# A nanobody against an Asp23/Gls24 family envelope stress response protein

The starting design was a nanobody that used all three CDRs to sit along the C-terminal strand region and neighbouring surface of its target, an Asp23/Gls24 family envelope stress response protein from Mollicutes. All structures and binding effects here were computed, and none was measured at the bench.

Target sequence: MFFVSTIDEFVVQTIREAVITVPGVVGLANFSANNKKDLSTNDIHKAIEFVIDKNIQHFKIHVILLYGVNILDILKEIQIRIKYELEKNFKNNIEHKVDVIVEDLI

Starting nanobody: QVQLQESGGGLVQAGGSLRLSCAASGSSRTNRFVGWYRQAPGKEREFVATISRFGSAFYADSVKGRFTISRDNAKNTVYLQMNSLKPEDTAVYYCAVIKIYVNGDFKLTDYWGQGTQVTVSS

Predicted starting complex, target first:
């Protein structure tokens, strides 16, 4: 479920690739899942929320990470990669806020 | 706001068992990880166990095989079954909502229970 779908599909798929290749990322998480069998998804549109509020663009991505690794480093790397792709594709004075939400660990 | 209500602590002989309960208010979707920490006198608070809203359970090495964390989604309650208790398990046990966040913060939650005393006599 998307709150706002204003991002070009090429950009969305570029973000997907940038995220799933971060070491420690198991996969994307369907934020609407009610049980574990439905949690993992290859469809990035089930894993992202993008909302514009005033001059701030909020991007949320839901992920599954490895247990026992430095989760903070993984989260920062994901955030950096997404922010880069968003800023490259939205060349204006709008602030981008990127939230990475851990739905489960494996 | 999340409210946490703990119960089940007490005095038990070594080798005995106790079950702690934590009733949490709020949505399970926002309380993605609920867990237990403990603090013995003069020591830092330490992680014991956590469970995700999907039932994935993780334990500190010191309690693996002896403690089992579980959750009842219908009651929004998390349990810690503590078996084969040892004197070194003596501590105040705290229920907590654990948040894993991206904005540069790893926050252990501001949402802690009052704590429940577990005392294991030799």
């Amino acid at each position: 479920m998307f709150f706002v779908s204003t991002i070009d599909e090429f950009v969305v798929q570029t973000i997907r690739e940038a995220v799933i290749t971060v070491p420690g990322v198991v996969g994307l998480a369907n934020f609407s899942a009610n049980n574990k069998k439905d949690l993992s998804t290859n469809d990035i549109h089930k894993a992202i929320e993008f909302v514009i509020d005033k001059n701030i663009q909020h991007f949320k991505i839901h992920v599954i990470l490895l247990y026992g690794v430095n989760i903070l480093d993984i989260l920062k790397e994901i955030q950096i990669r997404i922010k880069y792709e968003l800023e490259k594709n939205f060349k204006n004075n709008i602030e981008h806020k990127v939230d990475v939400i851990v739905e489960d660990l494996i | 706001q999340v409210q946490l209500q703990e119960s089940g602590g007490g005095l038990v002989q070594a080798g005995g068992s106790l079950r702690l309960s934590c009733a949490a208010s709020g949505s399970s979707r926002t309380n993605r990880f609920v867990g237990w920490y403990r603090q013995a006198p003069g020591k830092e608070r330490e992680f014991v166990a956590t469970i995700s809203r999907f039932g994935s359970a993780f334990y500190a090495d010191s309690v693996k095989g002896r403690f089992t964390i579980s959750r009842d989604n219908a009651k929004n309650t998390v349990y810690l079954q503590m078996n084969s208790l040892k004197p070194e398990d003596t501590a105040v046990y705290y229920c907590a909502v654990i948040k894993i966040y991206v904005n540069g913060d790893f926050k252990l939650t501001d949402y802690w229970g009052q704590g429940t005393q577990v005392t294991v006599s030799s």

Numbering is sequential along each chain, not by an antibody scheme, and residues are the nanobody's unless marked as the target's.

In CDR1, R32 formed a salt bridge with target E103, and F33 lay across target V102 to L105. In CDR2, R53 also paired with target E103, S52 and S56 hydrogen-bonded to target D104, and F58 rested on target Y67 and L105. CDR3 added hydrophobic contacts through I100 and V102.

## CDR1 and CDR3 along the target strand

The first variant, V34->M, was a better predicted binder and became the running best. Neither residue at this CDR1 position kept contact with the target, and R29 lost its hydrogen bonds to target F31 and N34, so the contacts did not explain the gain.

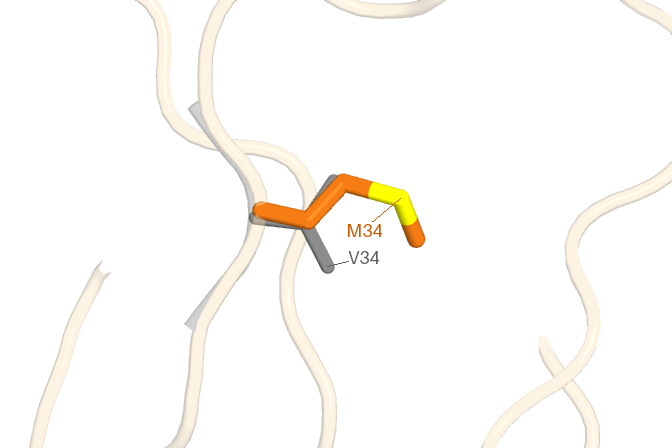
V34->M, with no target residue near enough to draw; close-ups show the old side chain in gray, the new one in orange and target residues in blue. Throughout, dashed lines are the polar contacts of just the one model drawn; the description keeps to bonds found in a majority of the models.

Pairing R29->V with I100->W was predicted to diminish binding sharply. Position 29 had no stable contact before or after. The tryptophan reached target I71, but R32 lost its hold on target I101 and E103, salt bridge included. The bulky ring may have disturbed the fit, though either swap could have been responsible.

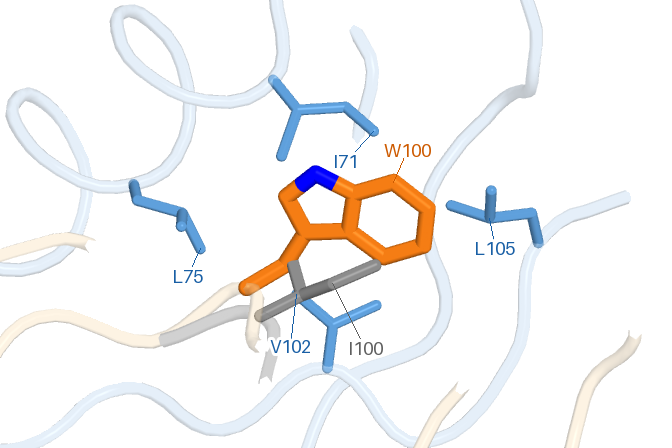
I100->W beside target I71, L75, V102 and L105.

G104->S in CDR3 left predicted binding about the same and was not kept. The glycine had grazed target Q79, whereas the serine leaned on target K97, apparently an even trade.

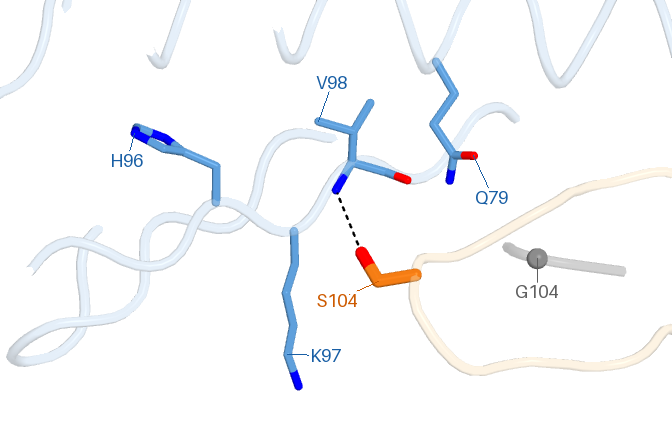
G104->S near target Q79 and K97, with the old binder laid onto the new pose.

With F33->A, the nanobody was predicted to bind far worse. The ring had covered target V102, E103, D104 and L105, and without it the nanobody could not be placed reliably. A methyl group probably left too much of that surface uncovered.

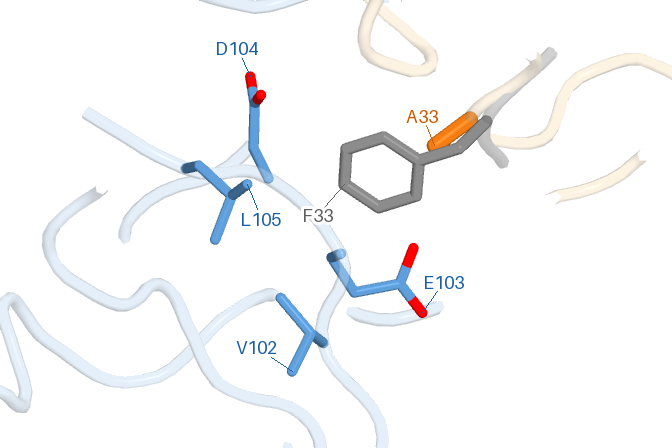
F33->A laid onto the earlier pose, beside target V102 to L105.

Y101->D in CDR3 made a much poorer predicted binder. The tyrosine had rested on target I101, while the aspartate found no lasting partner. The pose shifted, and F33 came away from target V102, E103 and D104. A negative charge plausibly suited this strand badly, given the acidic target D99 and E103.

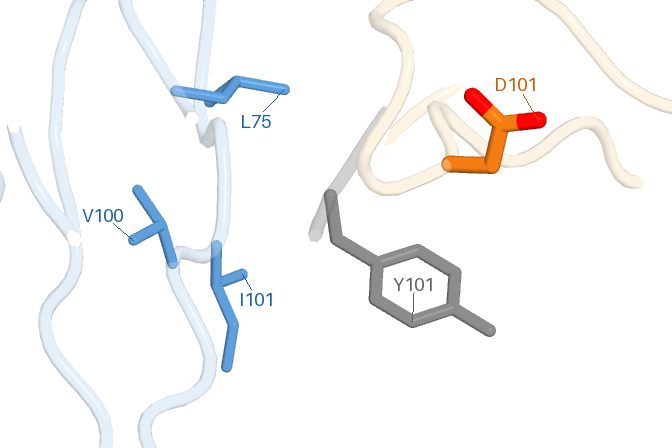
Y101->D with target L75, V100 and I101.

The F33->I variant was predicted to bind far worse. As with alanine, the contacts across target V102 to L105 gave way to an uncertain pose. Hydrophobicity alone seemed insufficient, perhaps because a branched side chain cannot lie across a strand as a flat ring does.

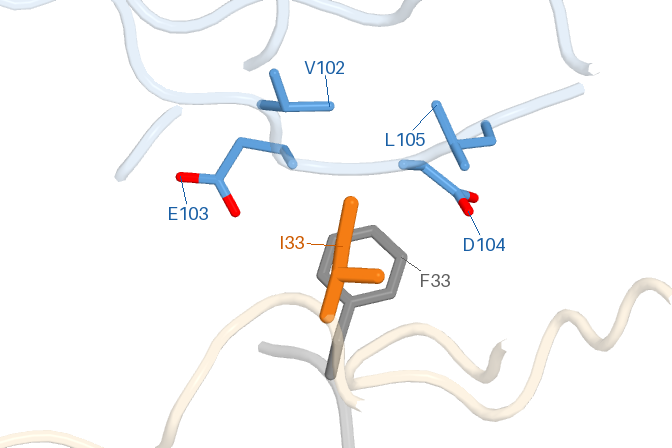
F33->I against target V102 to L105.

## CDR2 at the target's C-terminal end

S56->G was predicted to diminish binding greatly. Removing the hydroxyl removed hydrogen bonds to target K36 and D104, and F54 also lost contact with target D104. This small polar residue appeared to anchor the loop between two oppositely charged side chains.

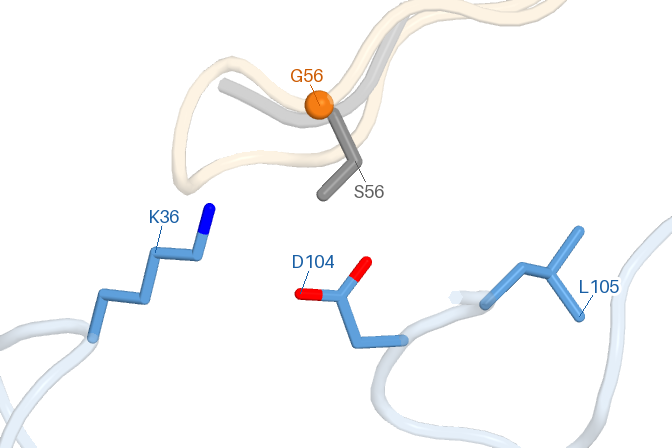
S56->G near target K36, D104 and L105.

A poorer predicted binder came from F58->G. The ring had covered target Y67 and L105, whereas glycine only brushed the former. A new hydrogen bond from the Y59 backbone to target Y67 apparently could not replace the lost hydrophobic packing.

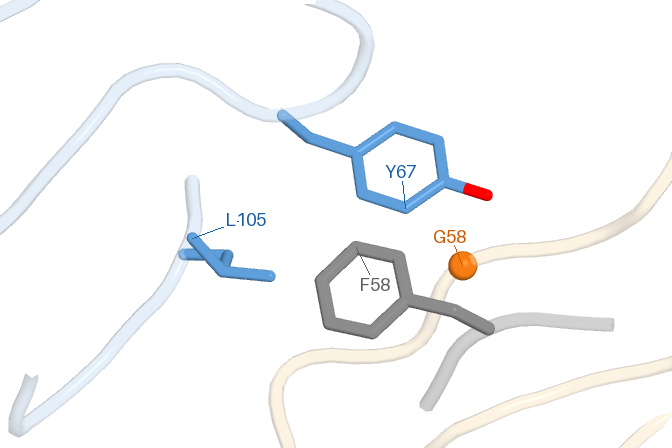
F58->G beside target Y67 and L105.

## CDR3 and the CDR2 tip

Y101->S made no appreciable difference to predicted binding, and the running best stayed as it was. Serine still touched target I101, and R29 regained its bond to the target F31 backbone. The ring therefore seemed dispensable, suggesting that aspartate's problem had been its charge.

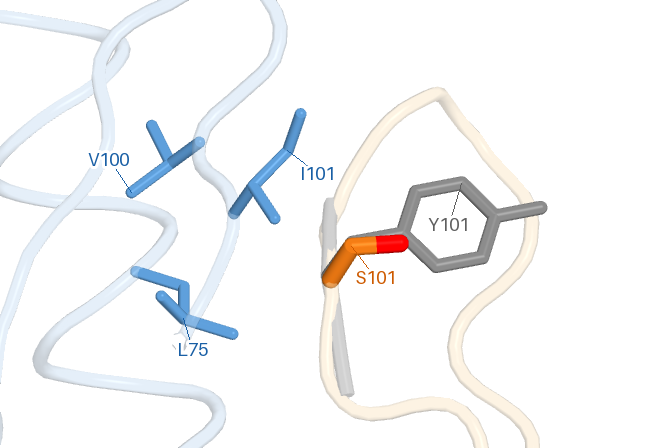
Y101->S with target L75, V100 and I101.

N103->T was predicted to boost binding and joined M34 in the running best. Asparagine had only skimmed target Q79, V98 and D99. Threonine hydrogen-bonded to target D99 and, through its backbone, to target Q79, while R29 gained bonds to target F31, A33 and N34. Turning loose proximity into defined hydrogen bonds probably helped.

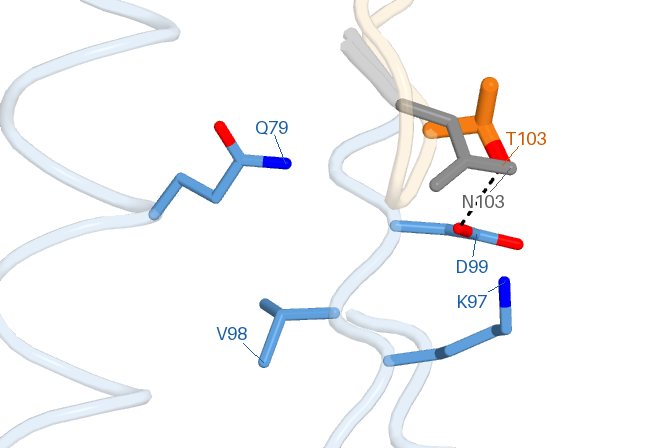
N103->T among target Q79, K97, V98 and D99.

Together, F54->V and I100->L gave a better predicted binder, and both were carried forward. In CDR2, valine kept the ring's contacts with target N35, K36, L39 and D104. In CDR3, leucine retained the packing and backbone bond with target V102 and also reached target I71 and L105. K107 met target L72, and the backbone bond to target Q79 passed from T103 to G104. Leucine may have filled the hydrophobic patch more fully, but neither swap was tested alone.

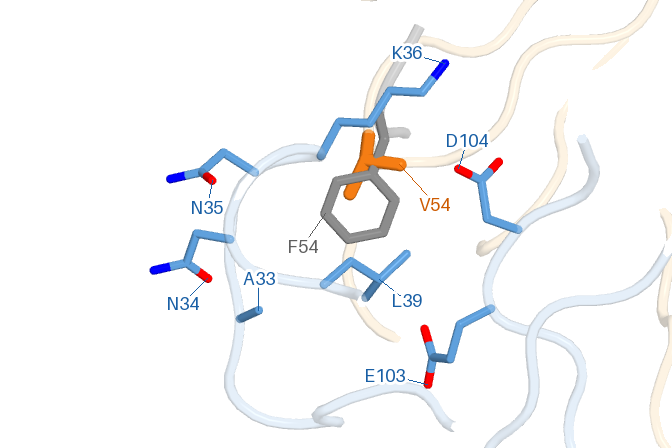
F54->V beside target N35, K36, L39 and D104.

The variant carrying I98->L and Y101->T was predicted to bind worse. Position 98 had no stable target contact either way. Y101 had by now been hydrogen-bonding to target D99 and resting on target D99 and I101, whereas threonine only grazed target V100 and I101. T103 and G104 also lost their hydrogen bonds. The tyrosine may have mattered more in this background, or L98 may have altered the loop.

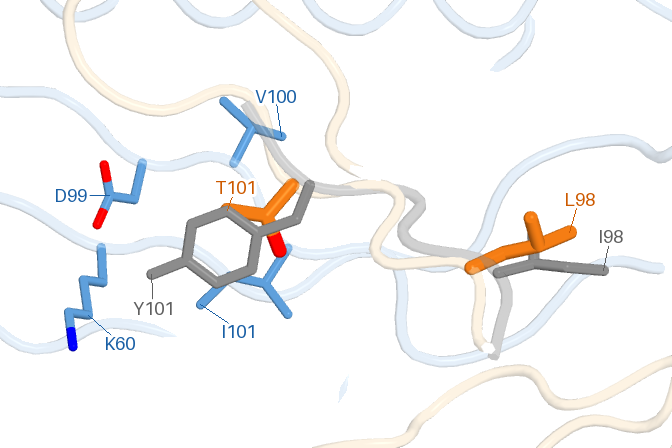
Y101->T and I98->L with target K60, D99, V100 and I101.

## The loops around target E103 and D104

F33->Y was predicted to diminish binding severely. Of the stretch that phenylalanine had covered, tyrosine held only target L105, and R29 and L100 lost contacts too. The site seemed to have no room, or no suitable partner, for an added hydroxyl.

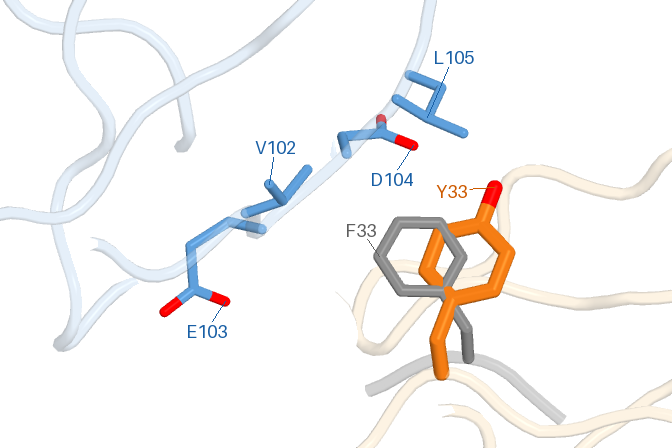
F33->Y against target V102 to L105.

R32->N yielded a poorer predicted binder. Asparagine bonded to the target V102 backbone but gave up the packing on target I101 and E103, along with the salt bridge. Arginine's reach and charge probably both counted.

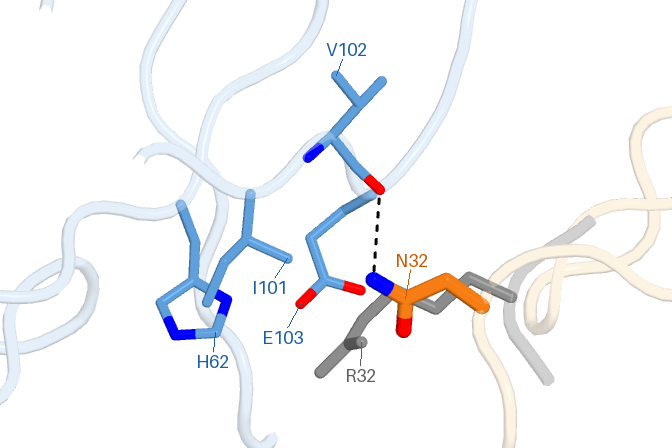
R32->N near target H62, I101, V102 and E103.

After R53->F, the nanobody was predicted to bind worse. The ring settled against target N34, at the cost of a hydrogen bond to the target A33 backbone and the salt bridge with target E103. This again suggested that the glutamate favored cationic partners.

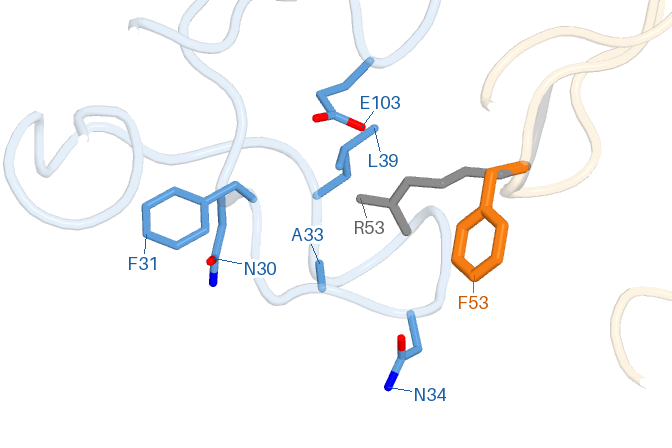
R53->F beside target A33, N34 and E103.

F58->Y produced a far poorer predicted binder. Tyrosine kept the packing on target Y67 and L105 and even added hydrogen bonds to target D104 and the target L105 backbone. Elsewhere, L100 left target L105, and the bonds from R29 to target N34 and from G104 to target Q79 disappeared. Accommodating the hydroxyl may have strained the interface, although the contacts hardly explained so large a drop.

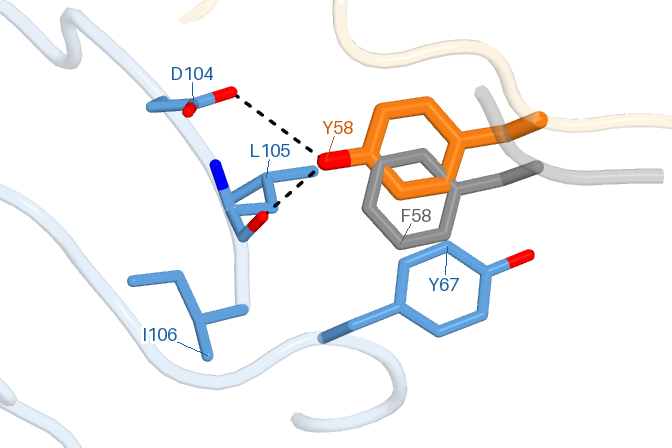
F58->Y with target Y67, D104 and L105.

Combining R53->S with S56->K was predicted to diminish binding steeply. S53 bonded to target D104, but the salt bridge with target E103 was gone. K56 lay against target Y67 instead of bonding to target K36 and D104. The pose moved, and R32 and F33 lost some packing. Two polar anchors changed at once, so their effects could not be separated.

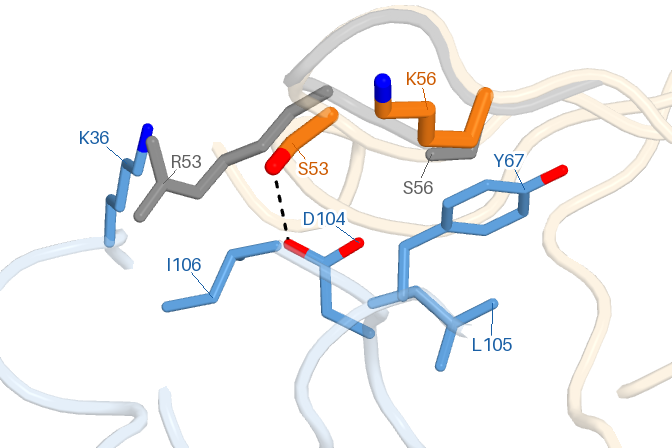
R53->S and S56->K near target K36, Y67 and D104, with the old binder laid onto the new pose.

## CDR2 and the CDR3 turn

The variant with S52->N and V102->R was predicted to bind worse. N52 kept a bond to target D104 and added one to the target E103 backbone. R102 retained the backbone pairing with target V100 but stopped packing against it, stretching along target L72, L75, K76 and Q79. Repulsion from target K76 may have outweighed a new hydrogen bond to target Q79, though N52 could also have contributed.

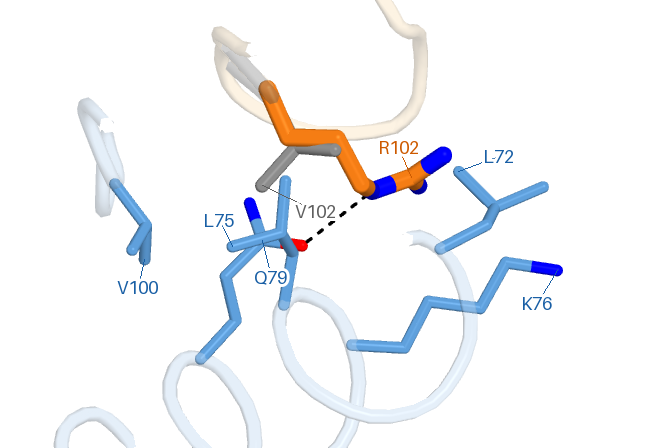
V102->R among target L72, L75, K76, Q79 and V100.

S56->N plus G104->A made a poorer predicted binder. N56 preserved the bonds to target K36 and D104, and A104 touched target K97 and made backbone bonds to target V98 and D99 in place of target Q79. However, V54 lost target D104, and T103 lost its bond to target D99. The larger residues may have displaced their neighbours, but the contacts gave no clear cause.

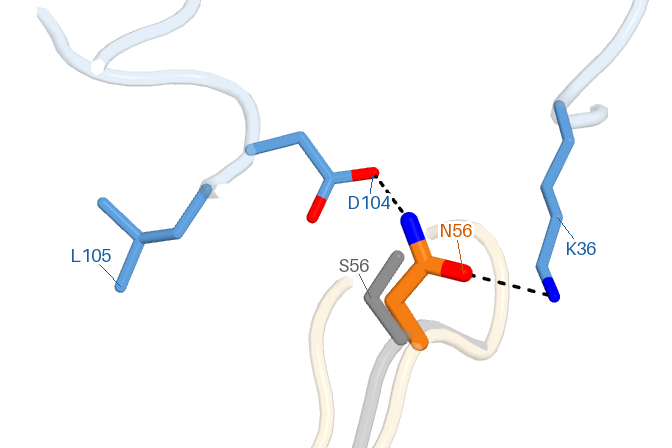
S56->N beside target K36, D104 and L105.

## The whole interface

The best design overall carried V34->M, F54->V, I100->L and N103->T. It was predicted to bind far better than the start, with a confidently modelled interface.

Final nanobody: QVQLQESGGGLVQAGGSLRLSCAASGSSRTNRFMGWYRQAPGKEREFVATISRVGSAFYADSVKGRFTISRDNAKNTVYLQMNSLKPEDTAVYYCAVIKLYVTGDFKLTDYWGQGTQVTVSS

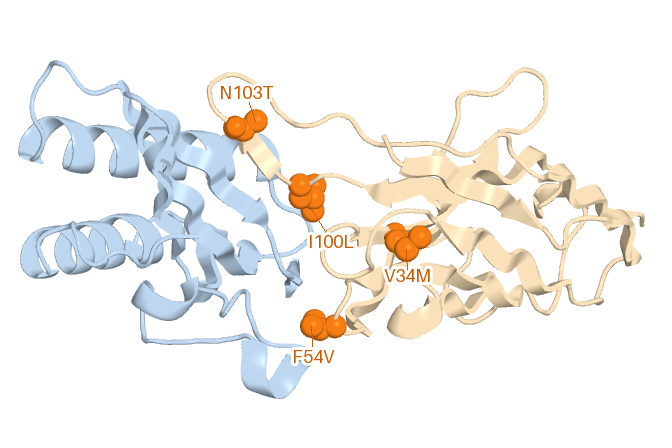
The final complex, with the target in pale blue, the nanobody in pale orange and side chains that differ from the start as orange spheres.

The predictions favored a binder that covered the target's C-terminal strand with hydrophobic side chains while satisfying its acidic residues. That meant phenylalanine at 33 and 58, arginine at 32 and 53 for target E103, and serine at 52 and 56 for target D104. In CDR3, they favored aliphatic residues at 100 and 102, whose backbones paired with the strand, and threonine at 103 for target D99. Valine sufficed at 54 alongside L100, and methionine helped at 34 without any stable target contact.

They disfavored removing or hydroxylating the rings at 33 and 58, giving up either salt bridge, deleting the side chain at 56 and placing aspartate at 101. Less certainly, because these came from paired swaps, they also argued against tryptophan at 100 and a positive charge at 102 near target K76.